A phenylalanine on one helix of Streptomyces EspC, an excreted virulence factor of the type VII (ESX) system, lay within reach of both helices of a 79-residue minibinder. It belonged to a long, mostly hydrophobic site on this target. All structures and outcomes described here came from computational predictions of the interface, and none was measured.

Target sequence: MPNISITYEEVESAAAAMKTANDDTIRPAKDAAKGAIDDALGTSLVLPETNAAITDQYNILHEQLGQLCDAIDGFAEQFRQIMEGMKDFDKQYAENIRNPK

Starting binder: DVAKIEKIFKNILSWLYSTKKILLSAPDKVINQLGDDGGSKKFKNKIKNLRSRAKKTMDSLYAKAESSEKIFMALLKAH

The predicted pose of the binder on its target:
């Protein structure tokens, strides 16, 4: 297969980019959004039951965003695992050519 | 503070869209490079399955984030 090493390099780069974006941008943005919502609601005592209800609804979204961040790491790892399977297949195919049985 | 909260939701939606582009673009590149012969087809199908699951996850969360914005804006207008 021509260019198979280029394909492996592209997969590795993409998996690293997924993880880097998750670690450096996505997780901090999720936490910053939670902080901003808490700040906007947390100091008001005018309607404390309403503020608590809004906070409870945002916490559902915050948990789902956290689960997405975990899923992004899982997608990156599955992509890497598929790549490793391709590498192993490529090595076995080359060995069979060099040492036919 | 309605404007601040609306901006937060706009940022979340923008962030989800950008993340979807990252998650889909790399599998698409590999799919376009792999042929349909024996061993390559098996790996191509695994990558297609991964791409499909990533797309469904991102689309579902984007829809939930849009629905949450609608609910929050309605609550804040009543406040």
């Amino acid at each position: 297969m021509p260019n198979i090493s280029i394909t492996y390099e592209e997969v590795e780069s993409a998996a690293a980019a997924m993880k880097t974006a998750n670690d450096d941008t996505i997780r901090p943005a999720k936490d910053a959004a939670k902080g901003a919502i808490d700040d906007a609601l947390g100091t008001s005592l005018v309607l404390p039951e309403t503020n608590a209800a809004i906070t409870d609804q945002y916490n559902i979204l915050h948990e789902q965003l956290g689960q997405l961040c975990d899923a992004i790491d899982g997608f990156a790892e599955q992509f890497r695992q598929i790549m490793e399977g391709m590498k192993d297949f490529d090595k076995q195919y080359a060995e069979n050519i060099r040492n036919p049985k | 503070d309605v404007a601040k909260i609306e901006k937060i939701f706009k940022n979340i939606l923008s962030w989800l869209y950008s993340t979807k582009k990252i998650l889909l673009s790399a599998p698409d590149k590999v799919i376009n490079q792999l042929g349909d012969d024996g061993g390559s087809k098996k790996f191509k199908n695994k990558i297609k399955n991964l791409r499909s699951r990533a797309k469904k996850t991102m689309d579902s969360l984007y829809a939930k984030a849009e629905s949450s914005e609608k609910i929050f804006m309605a609550l804040l207008k009543a406040h």

That residue, target Phe75, was surrounded by binder Leu23, Leu50, Ala54 and Thr57. Each candidate carried one substitution in the template, meaning the best binder so far, and was compared with it.

The first candidate changed phenylalanine 72 to tryptophan in the binder's second helix, where the original ring lay against target Ile54, Gln57 and Tyr58. So modified, the binder was predicted to bind about as before. The indole reached target Ile37 and left Gln57, apparently an even trade, and the template was kept.

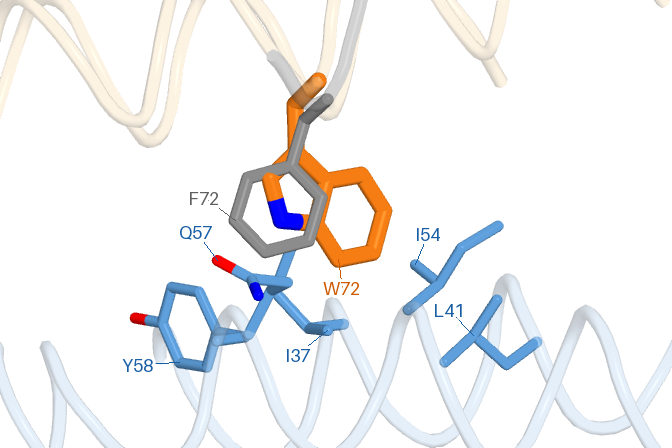
Phenylalanine 72 to tryptophan, with the old side chain in gray, the new one in orange, and target Ile37, Ile54, Gln57 and Tyr58 in blue. Only one of the repeated predictions is pictured each time, with dashes for its possible hydrogen bonds; the text goes by what most predictions agree on, which may be fewer bonds.

Isoleucine 12 to valine shortened a first-helix side chain resting on target Ala33 and Tyr58. Predicted binding moved in neither direction. Valine only grazed Ala33, but binder Trp15 and Leu16 picked up contacts that may have compensated.

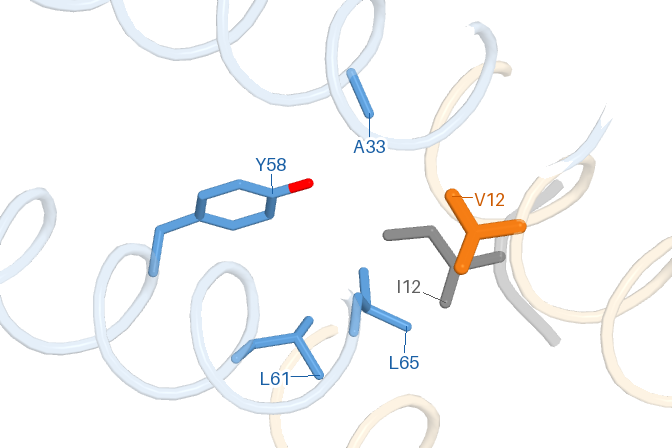
Isoleucine 12 to valine beside target Ala33, Tyr58, Leu61 and Leu65.

Serine 40 to alanine altered a second-helix residue with no lasting hold on the target. The computed outcome for engagement was essentially no change. Alanine met target Met1, probably too peripheral a contact to matter.

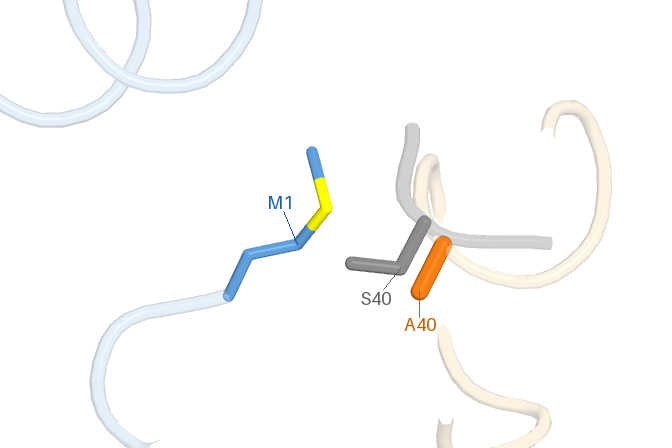
Serine 40 to alanine near target Met1.

Isoleucine 5 to arginine put a charge early in the first helix, where isoleucine touched target Ile37 and Ala40. With this substitution, affinity was expected to decrease. Arginine lay against target Ala36 instead, and its flexible, charged side chain likely covered this nonpolar patch less well.

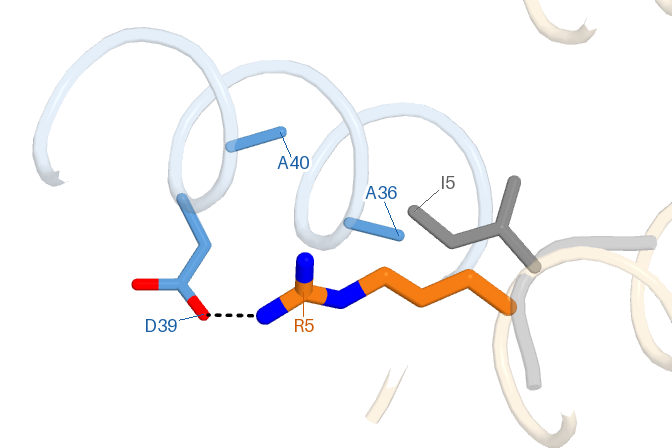
Isoleucine 5 to arginine near target Ala36, Asp39 and Ala40, with the old binder laid onto the new pose.

Phenylalanine 43 to leucine removed a second-helix ring that spanned target Gly85, Met86 and Phe89. Built into the template, the substitution loosened predicted binding. Leucine retained only Met86, and binder Leu34 lost its own contact with that methionine. A broad aromatic face seemed necessary to cover the flat surface beside the glycine.

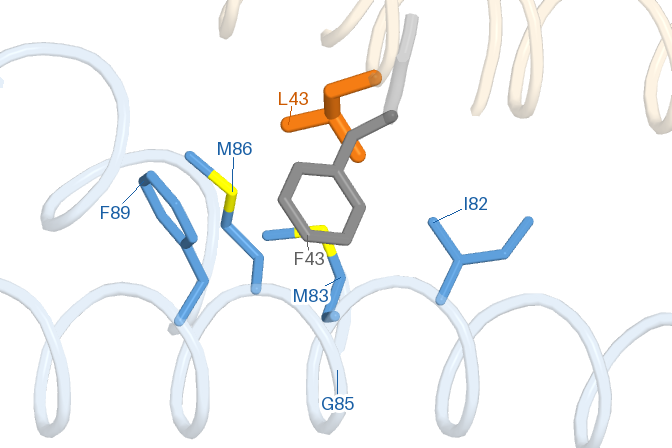
Phenylalanine 43 to leucine against target Gly85, Met86 and Phe89.

Proline 27 to methionine replaced a first-helix residue that just brushed target Met18 and Phe79. The binder was now predicted to bind more readily, and this candidate became the template. Methionine settled against Phe79, while farther along the helix binder Phe9 gained target Ala33 and Ile37 as its neighbors gave up some contacts. Sulfur packing on an aromatic ring may have helped, as may restoring the backbone amide hydrogen that proline lacks.

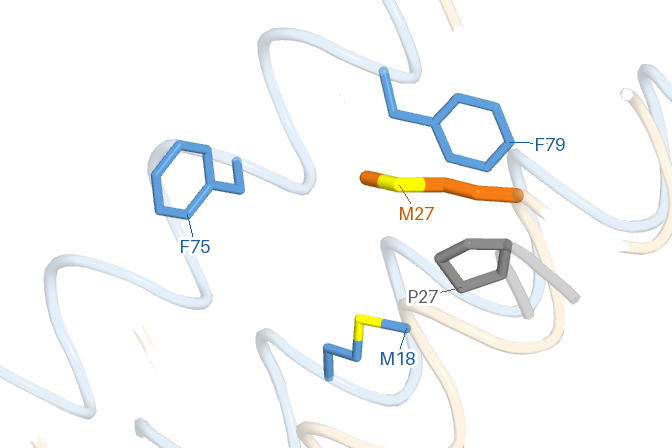
Proline 27 to methionine among target Met18, Phe75 and Phe79.

Methionine 27 to isoleucine placed a branched side chain at that same contact with target Phe79. The direction of predicted binding was sharply downward. Isoleucine still touched the ring, but the pose shifted and binder Phe9 lost target Ala33 and Ile37. Hydrophobicity alone appeared insufficient, perhaps because branching near the backbone prevented the fit that methionine allowed.

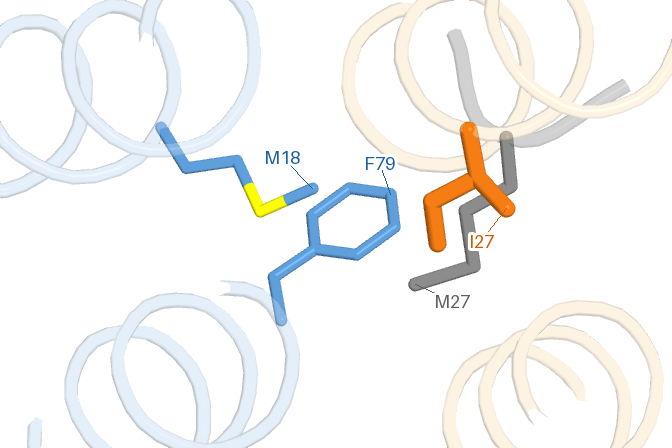
Methionine 27 to isoleucine near target Met18 and Phe79, with the old binder laid onto the new pose.

Leucine 16 to tyrosine enlarged a first-helix residue that, in this template, touched target Ile26, Leu68 and Cys69. The modelled outcome was an improvement in binding, and tyrosine was carried forward with Met27. The ring lay on target Leu68 and Ile72, and neighboring binder Trp15 gained target Ala21 and Asn22. The adjacent aromatics plausibly filled this stretch better, even though binder Met58 lost its contacts with target Leu68 and Ile72.

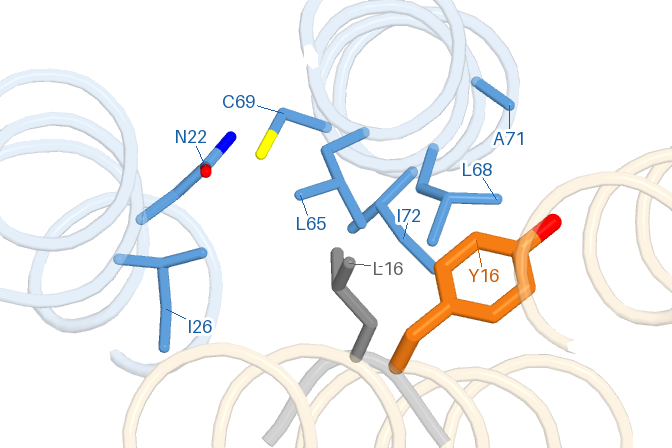
Leucine 16 to tyrosine among target Ile26, Leu68, Cys69 and Ile72.

Methionine 58 to tyrosine introduced a ring where the second helix leaned on target Phe75. Affinity was expected to fall as a result. Tyrosine kept Phe75 and added target Ile72, but binder Trp15 lost target Asn22 and Ile72. The ring may have crowded the first helix, at a cost that new hydrogen bonds from binder Tyr16 to the target backbone did not repay.

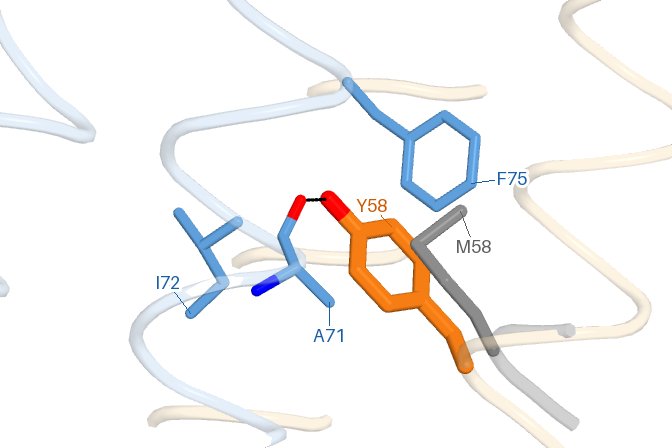
Methionine 58 to tyrosine beside target Ala71, Ile72 and Phe75.

Alanine 65 to tyrosine added bulk at a second-helix contact with target Leu68. Placed in the template, it weakened modelled binding. Tyrosine reached target Leu61 and Leu65, while binder Phe9 lost target Ala33, Tyr58 and Leu65. The new ring seemed to compete with one that was already well seated.

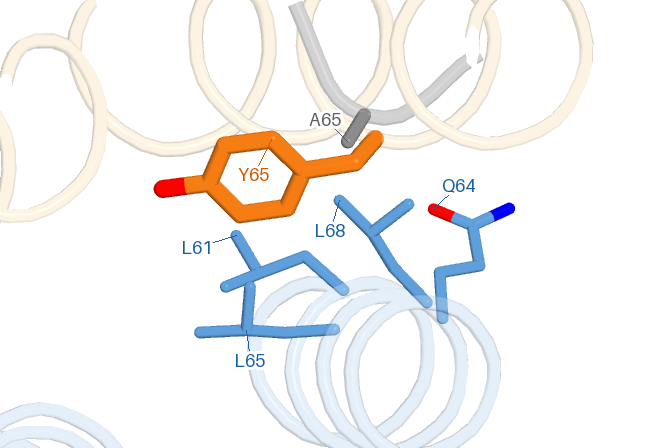
Alanine 65 to tyrosine beside target Leu61, Gln64, Leu65 and Leu68.

Isoleucine 12 to glutamate brought an acid to a position then touching target Ile26, Lys30 and Leu65. This binder was predicted to bind less readily. Glutamate stayed against the hydrophobic pair and lost the lysine, forming no salt bridge. Since valine had been tolerated in an earlier template, burial of a charge was the likely penalty.

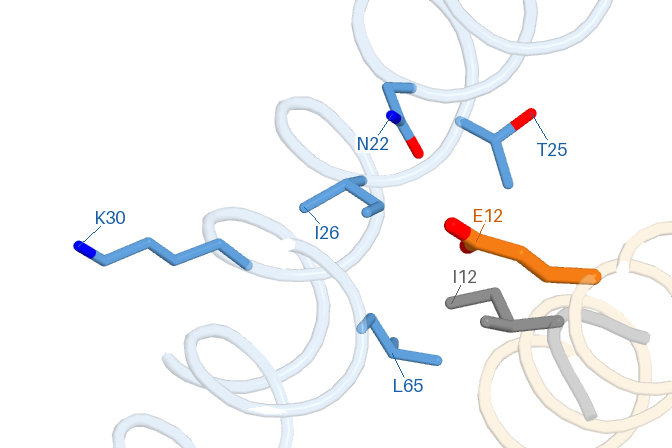
Isoleucine 12 to glutamate near target Ile26, Lys30 and Leu65.

Alanine 54 to leucine enlarged a small second-helix residue directly against target Phe75. Computed binding went steeply downward. Leucine still touched that ring, but binder Met58 moved off it toward target Leu68 and Ile72, and binder Ala65 lost Leu68. There was probably room for little more than a methyl group.

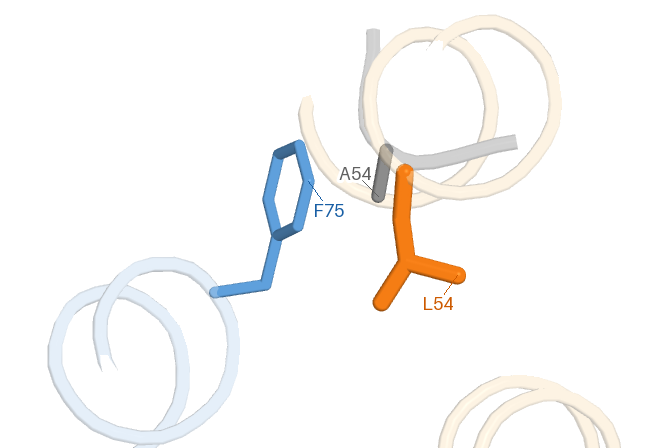
Alanine 54 to leucine against target Phe75.

Phenylalanine 43 to tyrosine added a hydroxyl to the ring covering target Gly85, Met86 and Phe89. The predicted result for engagement was no real change, and phenylalanine stayed. Tyrosine preserved those contacts and hydrogen-bonded to the Gly85 backbone. Together with the leucine result, this suggested that the ring itself was what counted.

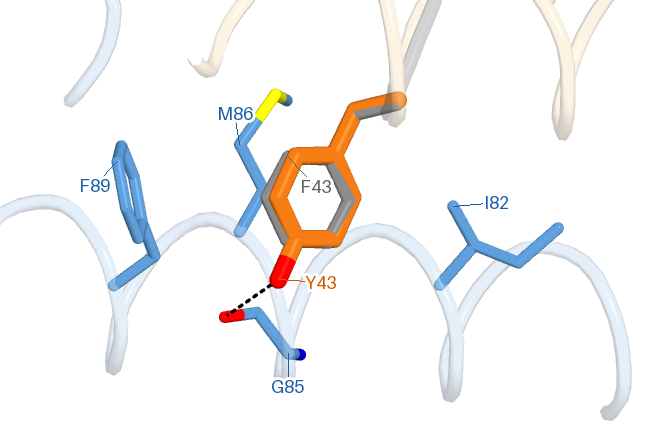
Phenylalanine 43 to tyrosine against target Gly85, Met86 and Phe89.

Leucine 13 to aspartate changed a first-helix residue that only skimmed target Leu65 and Leu68. With aspartate there, affinity was expected to drop. It made no persistent target contact, and binder Phe9 lost target Ala33 and Leu65. Aspartate favors helices poorly and may have unsettled this segment, particularly beside a nonpolar surface.

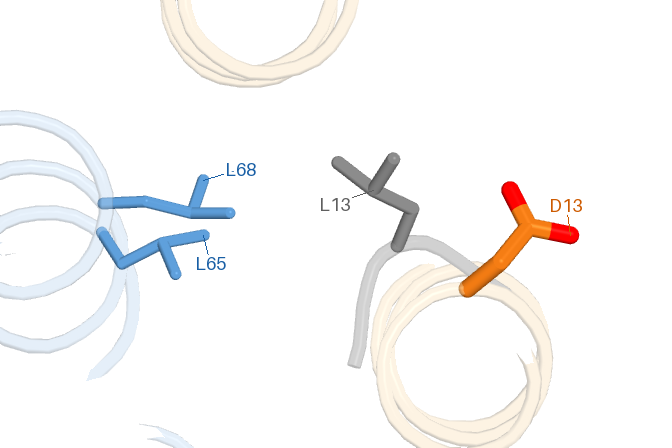
Leucine 13 to aspartate near target Leu65 and Leu68.

Lysine 46 to phenylalanine exchanged a charged second-helix side chain lying on target Ile82 for an aromatic one. Introduced into the template, it roughly preserved predicted binding and was not carried forward. The contacts were unchanged, so the lysine's hydrocarbon stem probably supplied enough packing already.

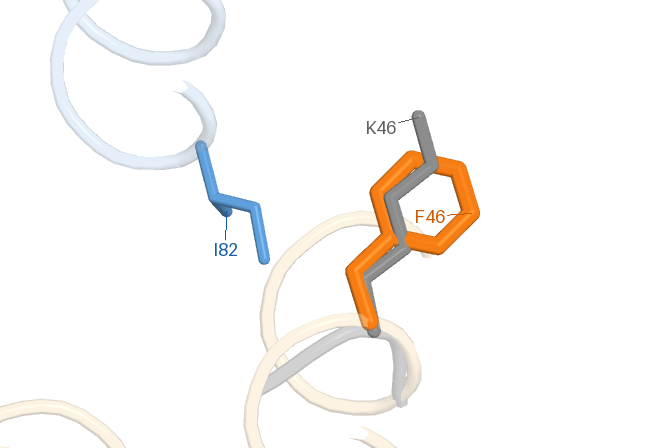
Lysine 46 to phenylalanine beside target Ile82.

Methionine 27 to arginine kept a long side chain at the contact with target Phe79 but gave it a charge. The binder was then predicted to bind far less readily. Arginine still reached Phe79, yet binder Ala26 lost that ring and binder Leu23 lost target Ala76. The bulky, strongly hydrated tip likely disrupted close nonpolar packing.

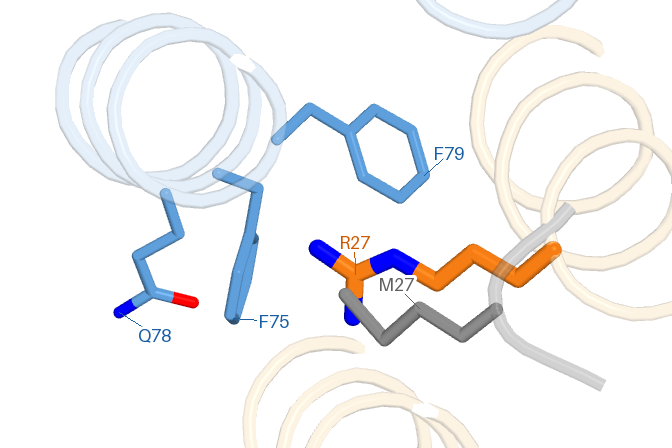
Methionine 27 to arginine near target Phe75, Gln78 and Phe79.

Threonine 19 to arginine lengthened a first-helix residue set against target Met18 and Ile72. The direction of modelled binding was downward. Arginine kept only Ile72, and binder Trp15 lost target Asn22, suggesting that this spot suited a compact, uncharged residue.

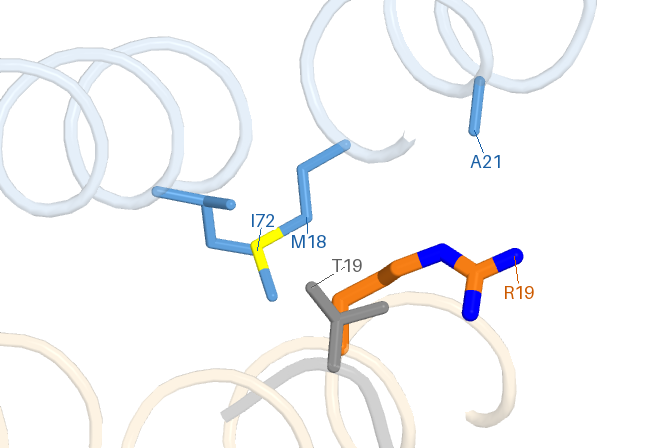
Threonine 19 to arginine among target Met18, Ala21 and Ile72.

The best design overall combined proline 27 to methionine with leucine 16 to tyrosine. Its predicted binding was far better than that of the starting binder, and its interface was modelled with confidence.

Final binder: DVAKIEKIFKNILSWYYSTKKILLSAMDKVINQLGDDGGSKKFKNKIKNLRSRAKKTMDSLYAKAESSEKIFMALLKAH

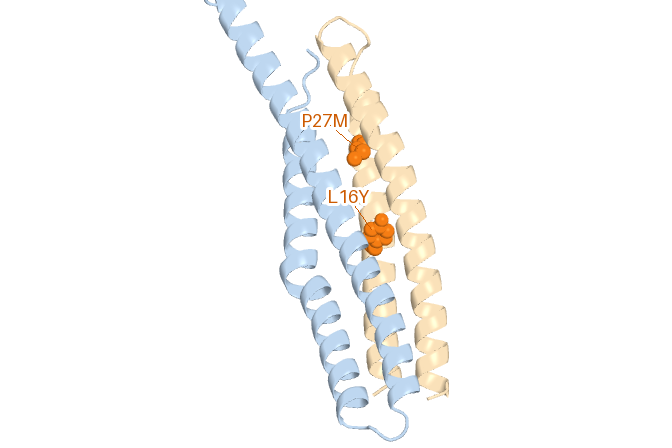
The whole final complex, with the target in pale blue, the binder in pale orange, and binder Tyr16 and Met27 as orange spheres.

The predictions favored a continuous, largely hydrophobic face across both binder helices. At binder position 27 they preferred flexible, uncharged methionine against target Phe79, and at position 16 tyrosine over target Leu68 and Ile72. Binder position 43 did best with an aromatic ring across target Gly85, Met86 and Phe89. Elsewhere on the binder, they favored aliphatic residues at 5, 12 and 13, compact threonine at 19, and small alanine at 54 and 65.

They disfavored the charges tried at binder positions 5, 12, 13, 19 and 27, branched isoleucine at 27, and extra bulk at 54, 58 or 65. The largest predicted losses came beside target Phe75 and Phe79, where a side chain could keep its own contact while its neighbors lost theirs.